Replacements in an antibody Fv against a heavy-metal-associated domain protein

The starting design was an antibody Fv modelled against a heavy-metal-associated domain-containing protein from Alicyclobacillus, sitting over a loop and its flanking strands. Nothing here was made or tested; all structures and binding effects were computed.

Target: MTTMTISTITLEGVTCANCANSVSNALHSVQGVENFDVDLFDQITTITYDDDQTSSSIIRSTIEQSNCDVH

Starting design: VH: EVKLQESGPGLVAPSQSLSITCTVSGFSLTSDGVNWVRQPPGKGLEWLGMISKHGNAYYNSALKSRLSISKDNSKSQVFLKMNSLQTDDTARYYCARAKLISGVPLMDYWGQGTSVTVSS VL: DIELTQSPASLAVSLGQRATISCRASKSITDGGISFMFWYQQKPGQPPKLLIYLGSNRYSGVPDRFWGSGSGTDFTLNIHPVEEEDAATYYCQHLFQRQITFGAGTKLEIK

A model of the two together, with the target as the first chain:
């Protein structure tokens, strides 16, 4: 049993610089996001977060507000 | 300290295959990718391909049919294989780290390169 | 594929003066105000060193006498003031649609 749970989610669909900036700005506003990277070449975004502070659904919802088509 | 070191055969006969190993230290292959770049004597740089930290390989479209890039994360090694060598494949072969900065892979650390001569 | 044309192929610049190296892309490599242009320095017998990424950002440890500018298809690397250790070949590089291409290089000599 962990005393803190760190989870990772991967998303696809961030393919341009504007989208990468919007997603980055949105993720900076989410408490519990430990770190993230956006790879425009691989077109994969990886997000590491604290399950006790946030969730994959909160993270996806926040990114959807950035007007990026991610999945 | 980040380091990359190429190791290859030196001399290869025409029509044979080239295998080069890039051994890395100071970073994990699960954190950063690796590029392959070559330079013929007295000429410019030519990108060959890249393997991402996720294990996805990408190739120079002009050379794609002859190239294969793979890695072994636990051994900190990246492998380049090139088939059907000809004399114009004579070059210094480099590996370079692909570090994500602002969403793009930067070639920020390079090995010294290994010289490969294709000659009969 | 996007072609990069560097000019001039070589130049000689007096110590302390300004060197300007051009790189022209066959198609725009600017997306959302971000230019996918990179510059490298290579001295004889050494691997290339990254100088500039994403058009105008200096890599860590690169002196501020090096700077990149431009957008769309036309890019420059500037060196001012030029110092003796700057004698090298300079390469531009783009990253676009999962391809990476280098320019042919520009040799800088100190006269």

Numbering is sequential along each chain. Binder residues are labelled heavy or light, and unlabelled residues belong to the target.

Target Phe41 lay among heavy Trp47, Met50, Tyr58 and Pro105 and light Leu95, Arg98 and Ile100. Its neighbour Asp42 took hydrogen bonds from heavy Ser52, Asn56 and Tyr58. CDR-H3 ran alongside Asp37 to Leu40, and CDR-L1 reached the helix at Ala17.

The first mutant combined heavy S52V and heavy V104F. The serine had hydrogen-bonded to Asp42, while the valine only grazed Leu40. Predicted association was disfavored relative to the baseline, the starting design. No reliable pose emerged, but valine lacks a hydroxyl to offer Asp42, a plausible cost.

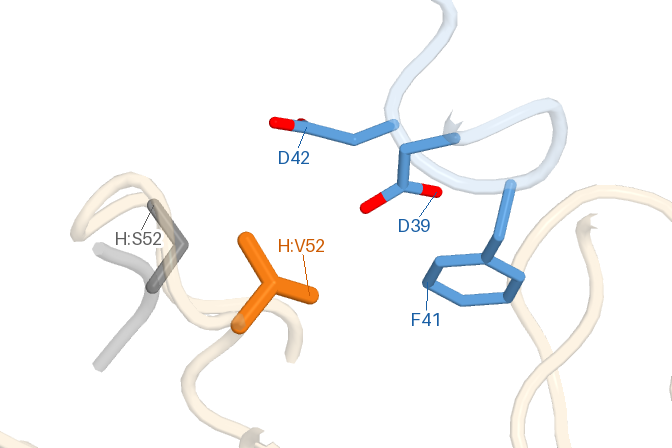
Heavy S52V near Asp39, Phe41 and Asp42, with the old side chain gray, the new one orange and target residues blue. Here and below, any dashes link polar atoms that lie close in one sampled model; the text counts only contacts that most of the models share.

Heavy Y58L and light L95Q replaced two residues lying against Phe41; the tyrosine had also packed against Asp42 and hydrogen-bonded to it. Modeling suggested that the binder lost affinity. Its placement was uncertain, though removing a ring and adding a polar amide probably made poorer surroundings for Phe41.

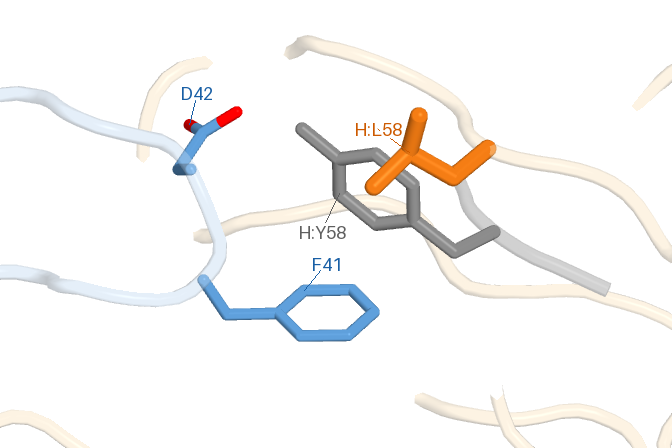
Heavy Y58L beside Phe41 and Asp42.

Heavy N56Y changed a hydrogen-bond partner of Asp42, and heavy L100Y a residue resting on Asp37 and Asp39. Introduced into the baseline, they produced a predicted loss in binding. The two rings may have crowded the interface, but there was no dependable structure to check.

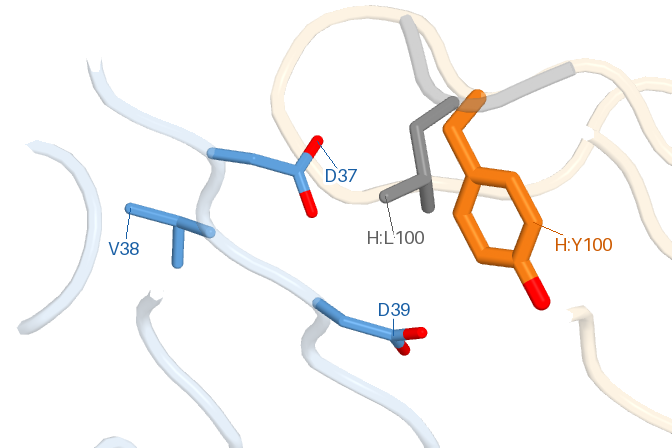
Heavy L100Y beside Asp37, Val38 and Asp39.

Next came heavy P105F with light R98Y. Both old residues had touched Phe41, and the arginine also met Gln43 and hydrogen-bonded to the backbone of Phe41 and Asp42. Computed association was strongly disfavored. The pose was unresolved; tyrosine seemed unlikely to reproduce the arginine's multiple hydrogen bonds, and losing proline may have reshaped CDR-H3.

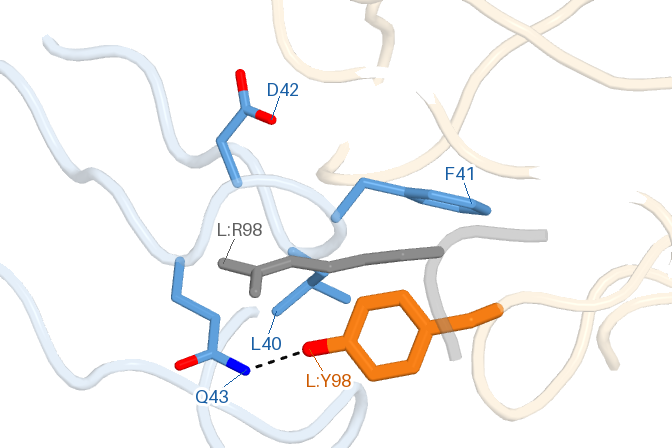
Light R98Y beside target residues Leu40 to Gln43.

Heavy N56R and light I100F altered contacts with Asp42 and Phe41, respectively. Modeling suggested that the binder retained about the same affinity, and the baseline was kept. The arginine formed a salt bridge with Glu12, bonded to the Asp42 backbone and lay against Asp42 and Ile44, while the new phenylalanine met Phe41. Lost packing may have offset these contacts: heavy Trp47 on Phe41, heavy Tyr58 on Asp42 and heavy Leu100 on Asp37.

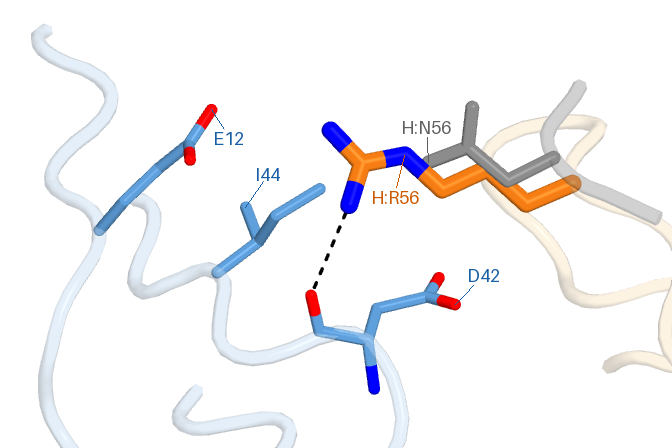
Heavy N56R with Glu12, Asp42 and Ile44.

Heavy S52Y and heavy N56Q enlarged two CDR-H2 residues that had hydrogen-bonded to Asp42. Together they reduced predicted binding. No trustworthy pose was found, but the longer side chains may have put their polar groups out of register with the carboxylate.

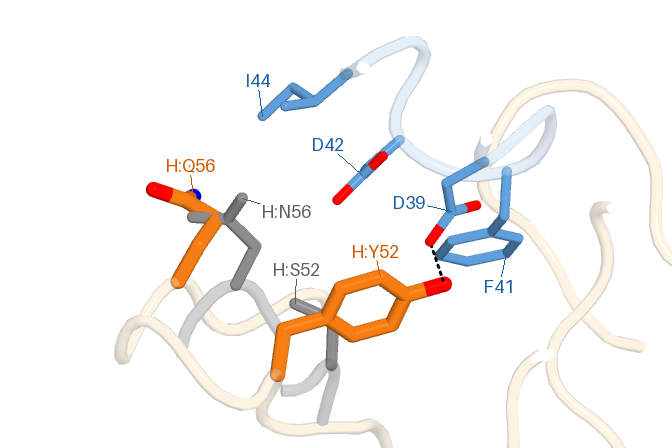
Heavy S52Y and N56Q with Asp39, Phe41, Asp42 and Ile44.

Heavy P105V replaced the proline against Phe41, and light G32N a glycine that brushed Asn18. Association was predicted to be less favorable than the baseline's. The new contacts could not be assigned. Proline and glycine both have unusual backbone preferences, so either loop may have changed shape.

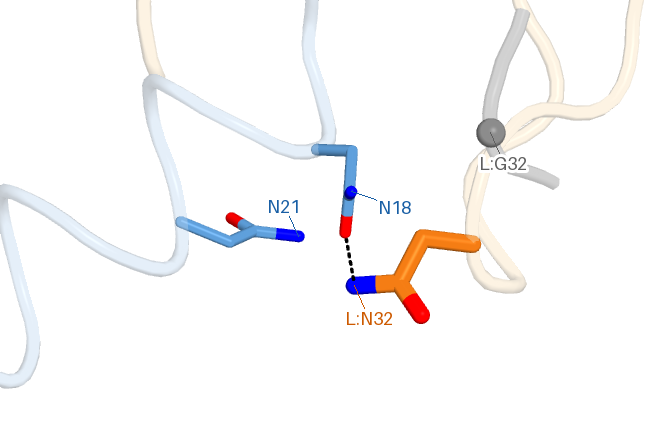
Light G32N near Asn18 and Asn21.

Heavy K53R changed the salt-bridge partner of Asp37, and heavy Y58V the ring spanning Phe41 and Asp42. Modeling indicated a loss of affinity, without settling on a pose. Since arginine kept the charge, the missing tyrosine ring and hydroxyl seemed the likelier cause, although the two were not separated.

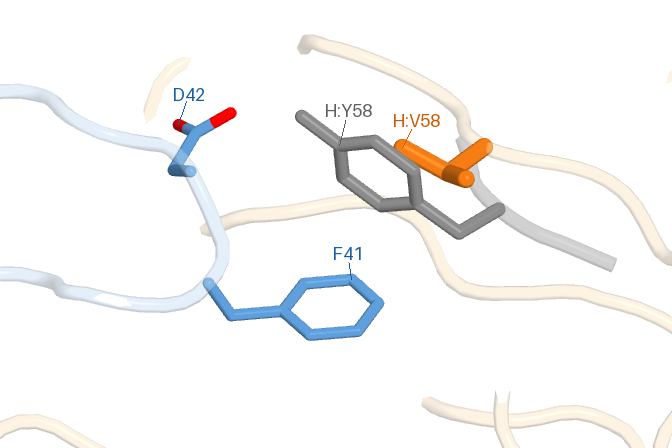
Heavy Y58V beside Phe41 and Asp42.

Heavy N56H was paired with heavy G103L. The asparagine had bonded to Asp42, and the glycine had made a backbone-to-backbone hydrogen bond with Leu40. The pair produced a large predicted gain in binding and was carried into a new baseline. The histidine kept the Asp42 bond and touched Ile44. The leucine kept the backbone bond while packing against Ala20, Val38 and Leu40, and heavy Leu100 also reached Val38. Covering more nonpolar surface without sacrificing hydrogen bonds probably explained the gain, though neither replacement could be credited alone.

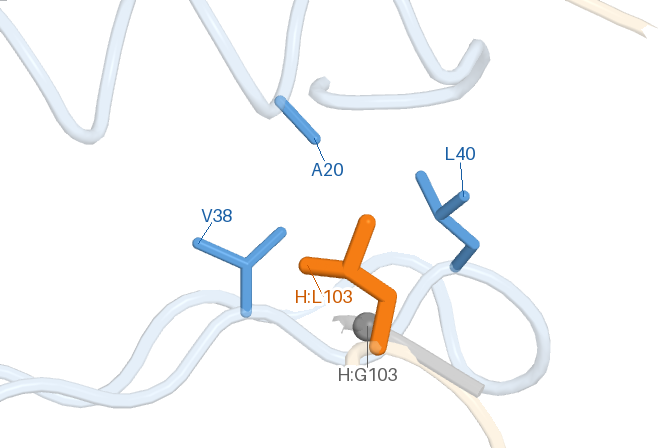
Heavy G103L with Ala20, Val38 and Leu40.

Heavy L100D replaced the leucine lying along Asp37, Val38 and Asp39, and light G32R a glycine at the fringe of Ala17 and Asn18. Predicted association fell far below the new baseline. No credible pose resulted, but a carboxylate placed beside two target aspartates would likely be repelled.

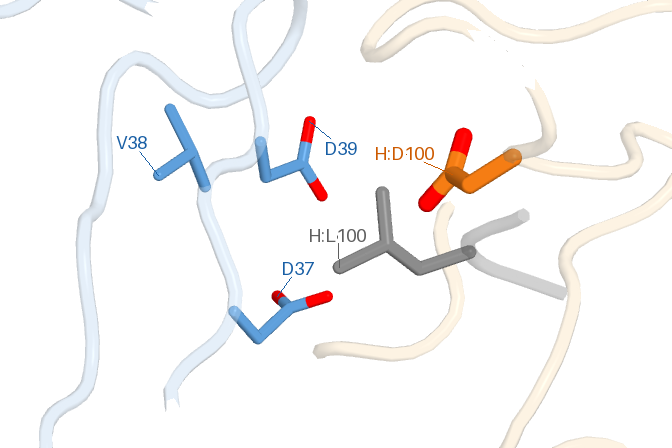
Heavy L100D beside Asp37, Val38 and Asp39.

Heavy K53W and light L95F changed the lysine paired with Asp37 and a leucine against Phe41. Modeling suggested a large loss of affinity. The tryptophan rested on Thr46 with no salt bridge, and the phenylalanine still met Phe41. Asp42 traded its hydrogen bond with heavy His56 for one with heavy His54, and heavy Leu100 left Val38. The added bulk may have disturbed the fit around the target loop.

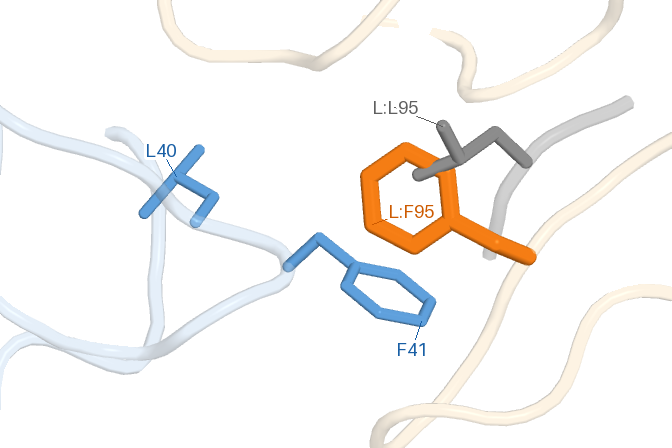
Light L95F beside Leu40 and Phe41.

Heavy L103G removed the side chain touching Ala20, Val38 and Leu40, while light R98Q replaced the arginine bonded to Gln43 and the backbone of Phe41 and Asp42. They produced a steep drop in computed binding. The glycine held only the Leu40 backbone bond, and the glutamine engaged only Phe41. Heavy His54 and His56 gained packing on Asp42, but heavy Trp47 left Phe41 and heavy Leu100 left Val38. Lost nonpolar cover and lost hydrogen bonds could both have contributed.

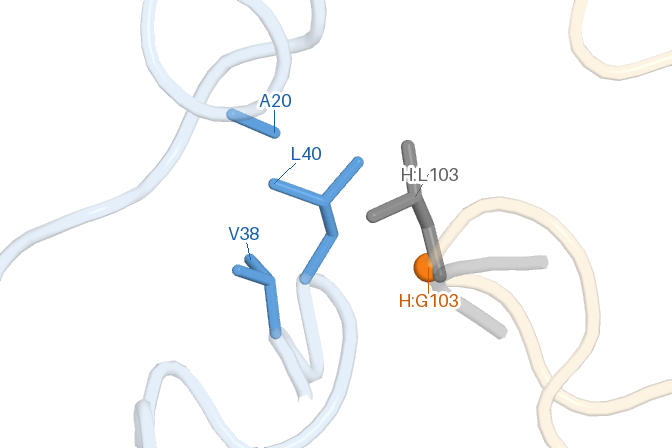
Heavy L103G with Ala20, Val38 and Leu40.

Heavy Y58H and light L95F changed two neighbours of Phe41, the first also a partner of Asp42. Modelled association was disfavored relative to the baseline. Both new rings touched Phe41, and the histidine kept the Asp42 hydrogen bond but no longer packed against that residue. So small a change in contacts did not clearly explain the result.

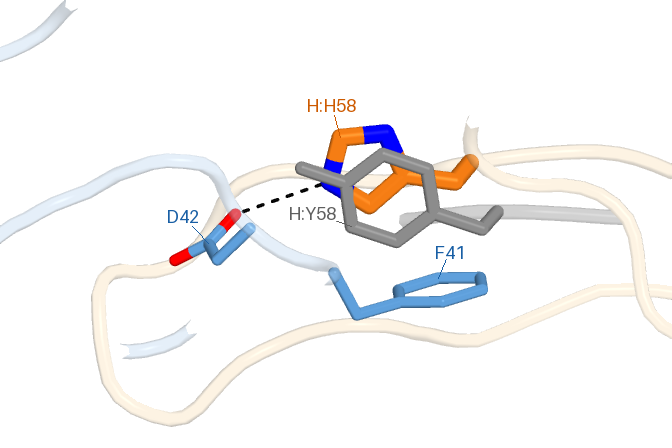
Heavy Y58H, from the mutant with light L95F, beside Phe41 and Asp42.

Heavy Y58H was then combined with light L95Y, replacing the same two residues around Phe41. Modeling again suggested lower affinity. The histidine behaved as before, the tyrosine met Phe41 and bonded to the Leu40 backbone, and heavy His56 gained packing on Asp42. However, heavy Leu100 lost Val38, heavy Leu103 lost Ala20 and light Ile34 lost Ala17, perhaps because the larger ring shifted the target.

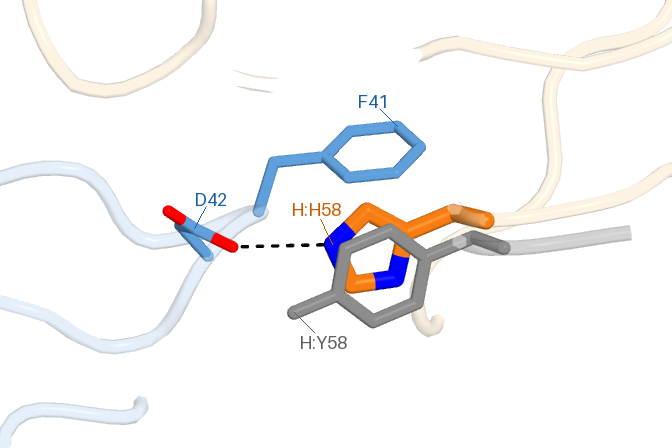
Heavy Y58H, from the mutant with light L95Y, beside Phe41 and Asp42.

Heavy H54F replaced a histidine against Ile44, and light L95I the leucine against Phe41. Introduced into the baseline, they produced a predicted gain in binding, and both were kept. The phenylalanine spanned Thr10 and Ile44, the isoleucine stayed on Phe41, and light Asp31 gained packing on Ala17. The gain came despite heavy Lys53 losing its Asp37 salt bridge, heavy Leu100 losing Val38 and heavy Leu103 losing Ala20. A nonpolar ring may have suited the strand surface better, and isoleucine may have fitted Phe41 without adding bulk.

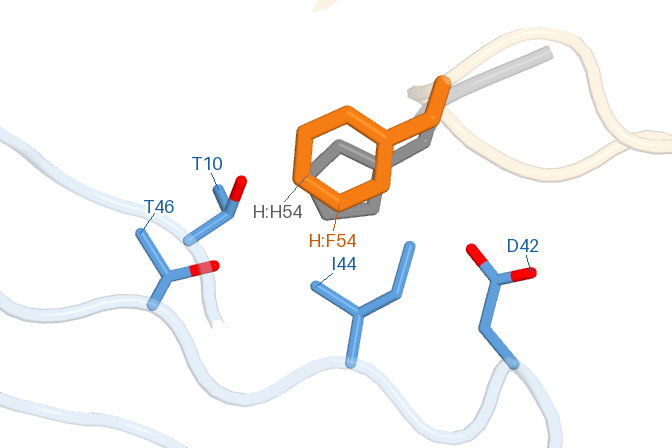
Heavy H54F with Thr10, Asp42, Ile44 and Thr46.

That mutant was the best overall, carrying heavy H54F, N56H and G103L and light L95I. It was predicted to bind far better than the starting design, with moderate confidence in its modelled interface.

Final design: VH: EVKLQESGPGLVAPSQSLSITCTVSGFSLTSDGVNWVRQPPGKGLEWLGMISKFGHAYYNSALKSRLSISKDNSKSQVFLKMNSLQTDDTARYYCARAKLISLVPLMDYWGQGTSVTVSS VL: DIELTQSPASLAVSLGQRATISCRASKSITDGGISFMFWYQQKPGQPPKLLIYLGSNRYSGVPDRFWGSGSGTDFTLNIHPVEEEDAATYYCQHIFQRQITFGAGTKLEIK

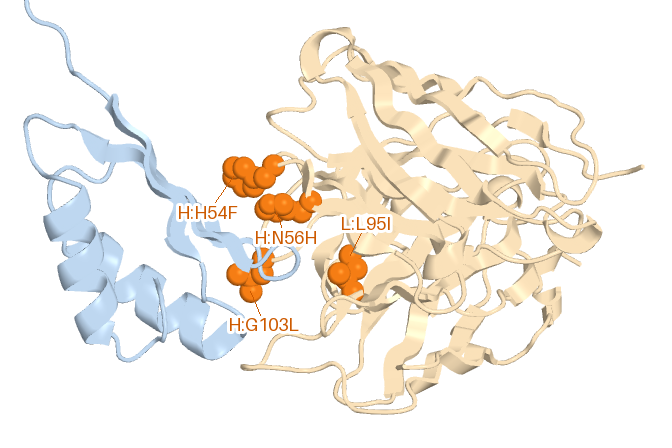
The final complex, with the target pale blue, the binder pale orange and side chains that differ from the start as orange spheres.

The predictions favored a binder that enclosed Phe41 in nonpolar side chains and supplied hydrogen bonds to Asp42. Around Phe41, that meant heavy Trp47, Met50, Tyr58 and Pro105, light Ile100 and an aliphatic residue at light 95. For Asp42, it meant a small hydroxyl at heavy 52, a compact donor such as histidine at heavy 56 and tyrosine at heavy 58, with light Arg98 holding the loop's backbone. The preferred designs added hydrophobic cover on either side, with leucine at heavy 103 over Val38 and Leu40 and phenylalanine at heavy 54 over Thr10 and Ile44. The Asp37 salt bridge appeared dispensable.

Because replacements came in pairs, preferences at single positions remained inferences. With that limit, the predictions argued against an acid at heavy 100, aromatic or polar residues at light 95, and giving up heavy Ser52, Tyr58 or Pro105 or light Arg98.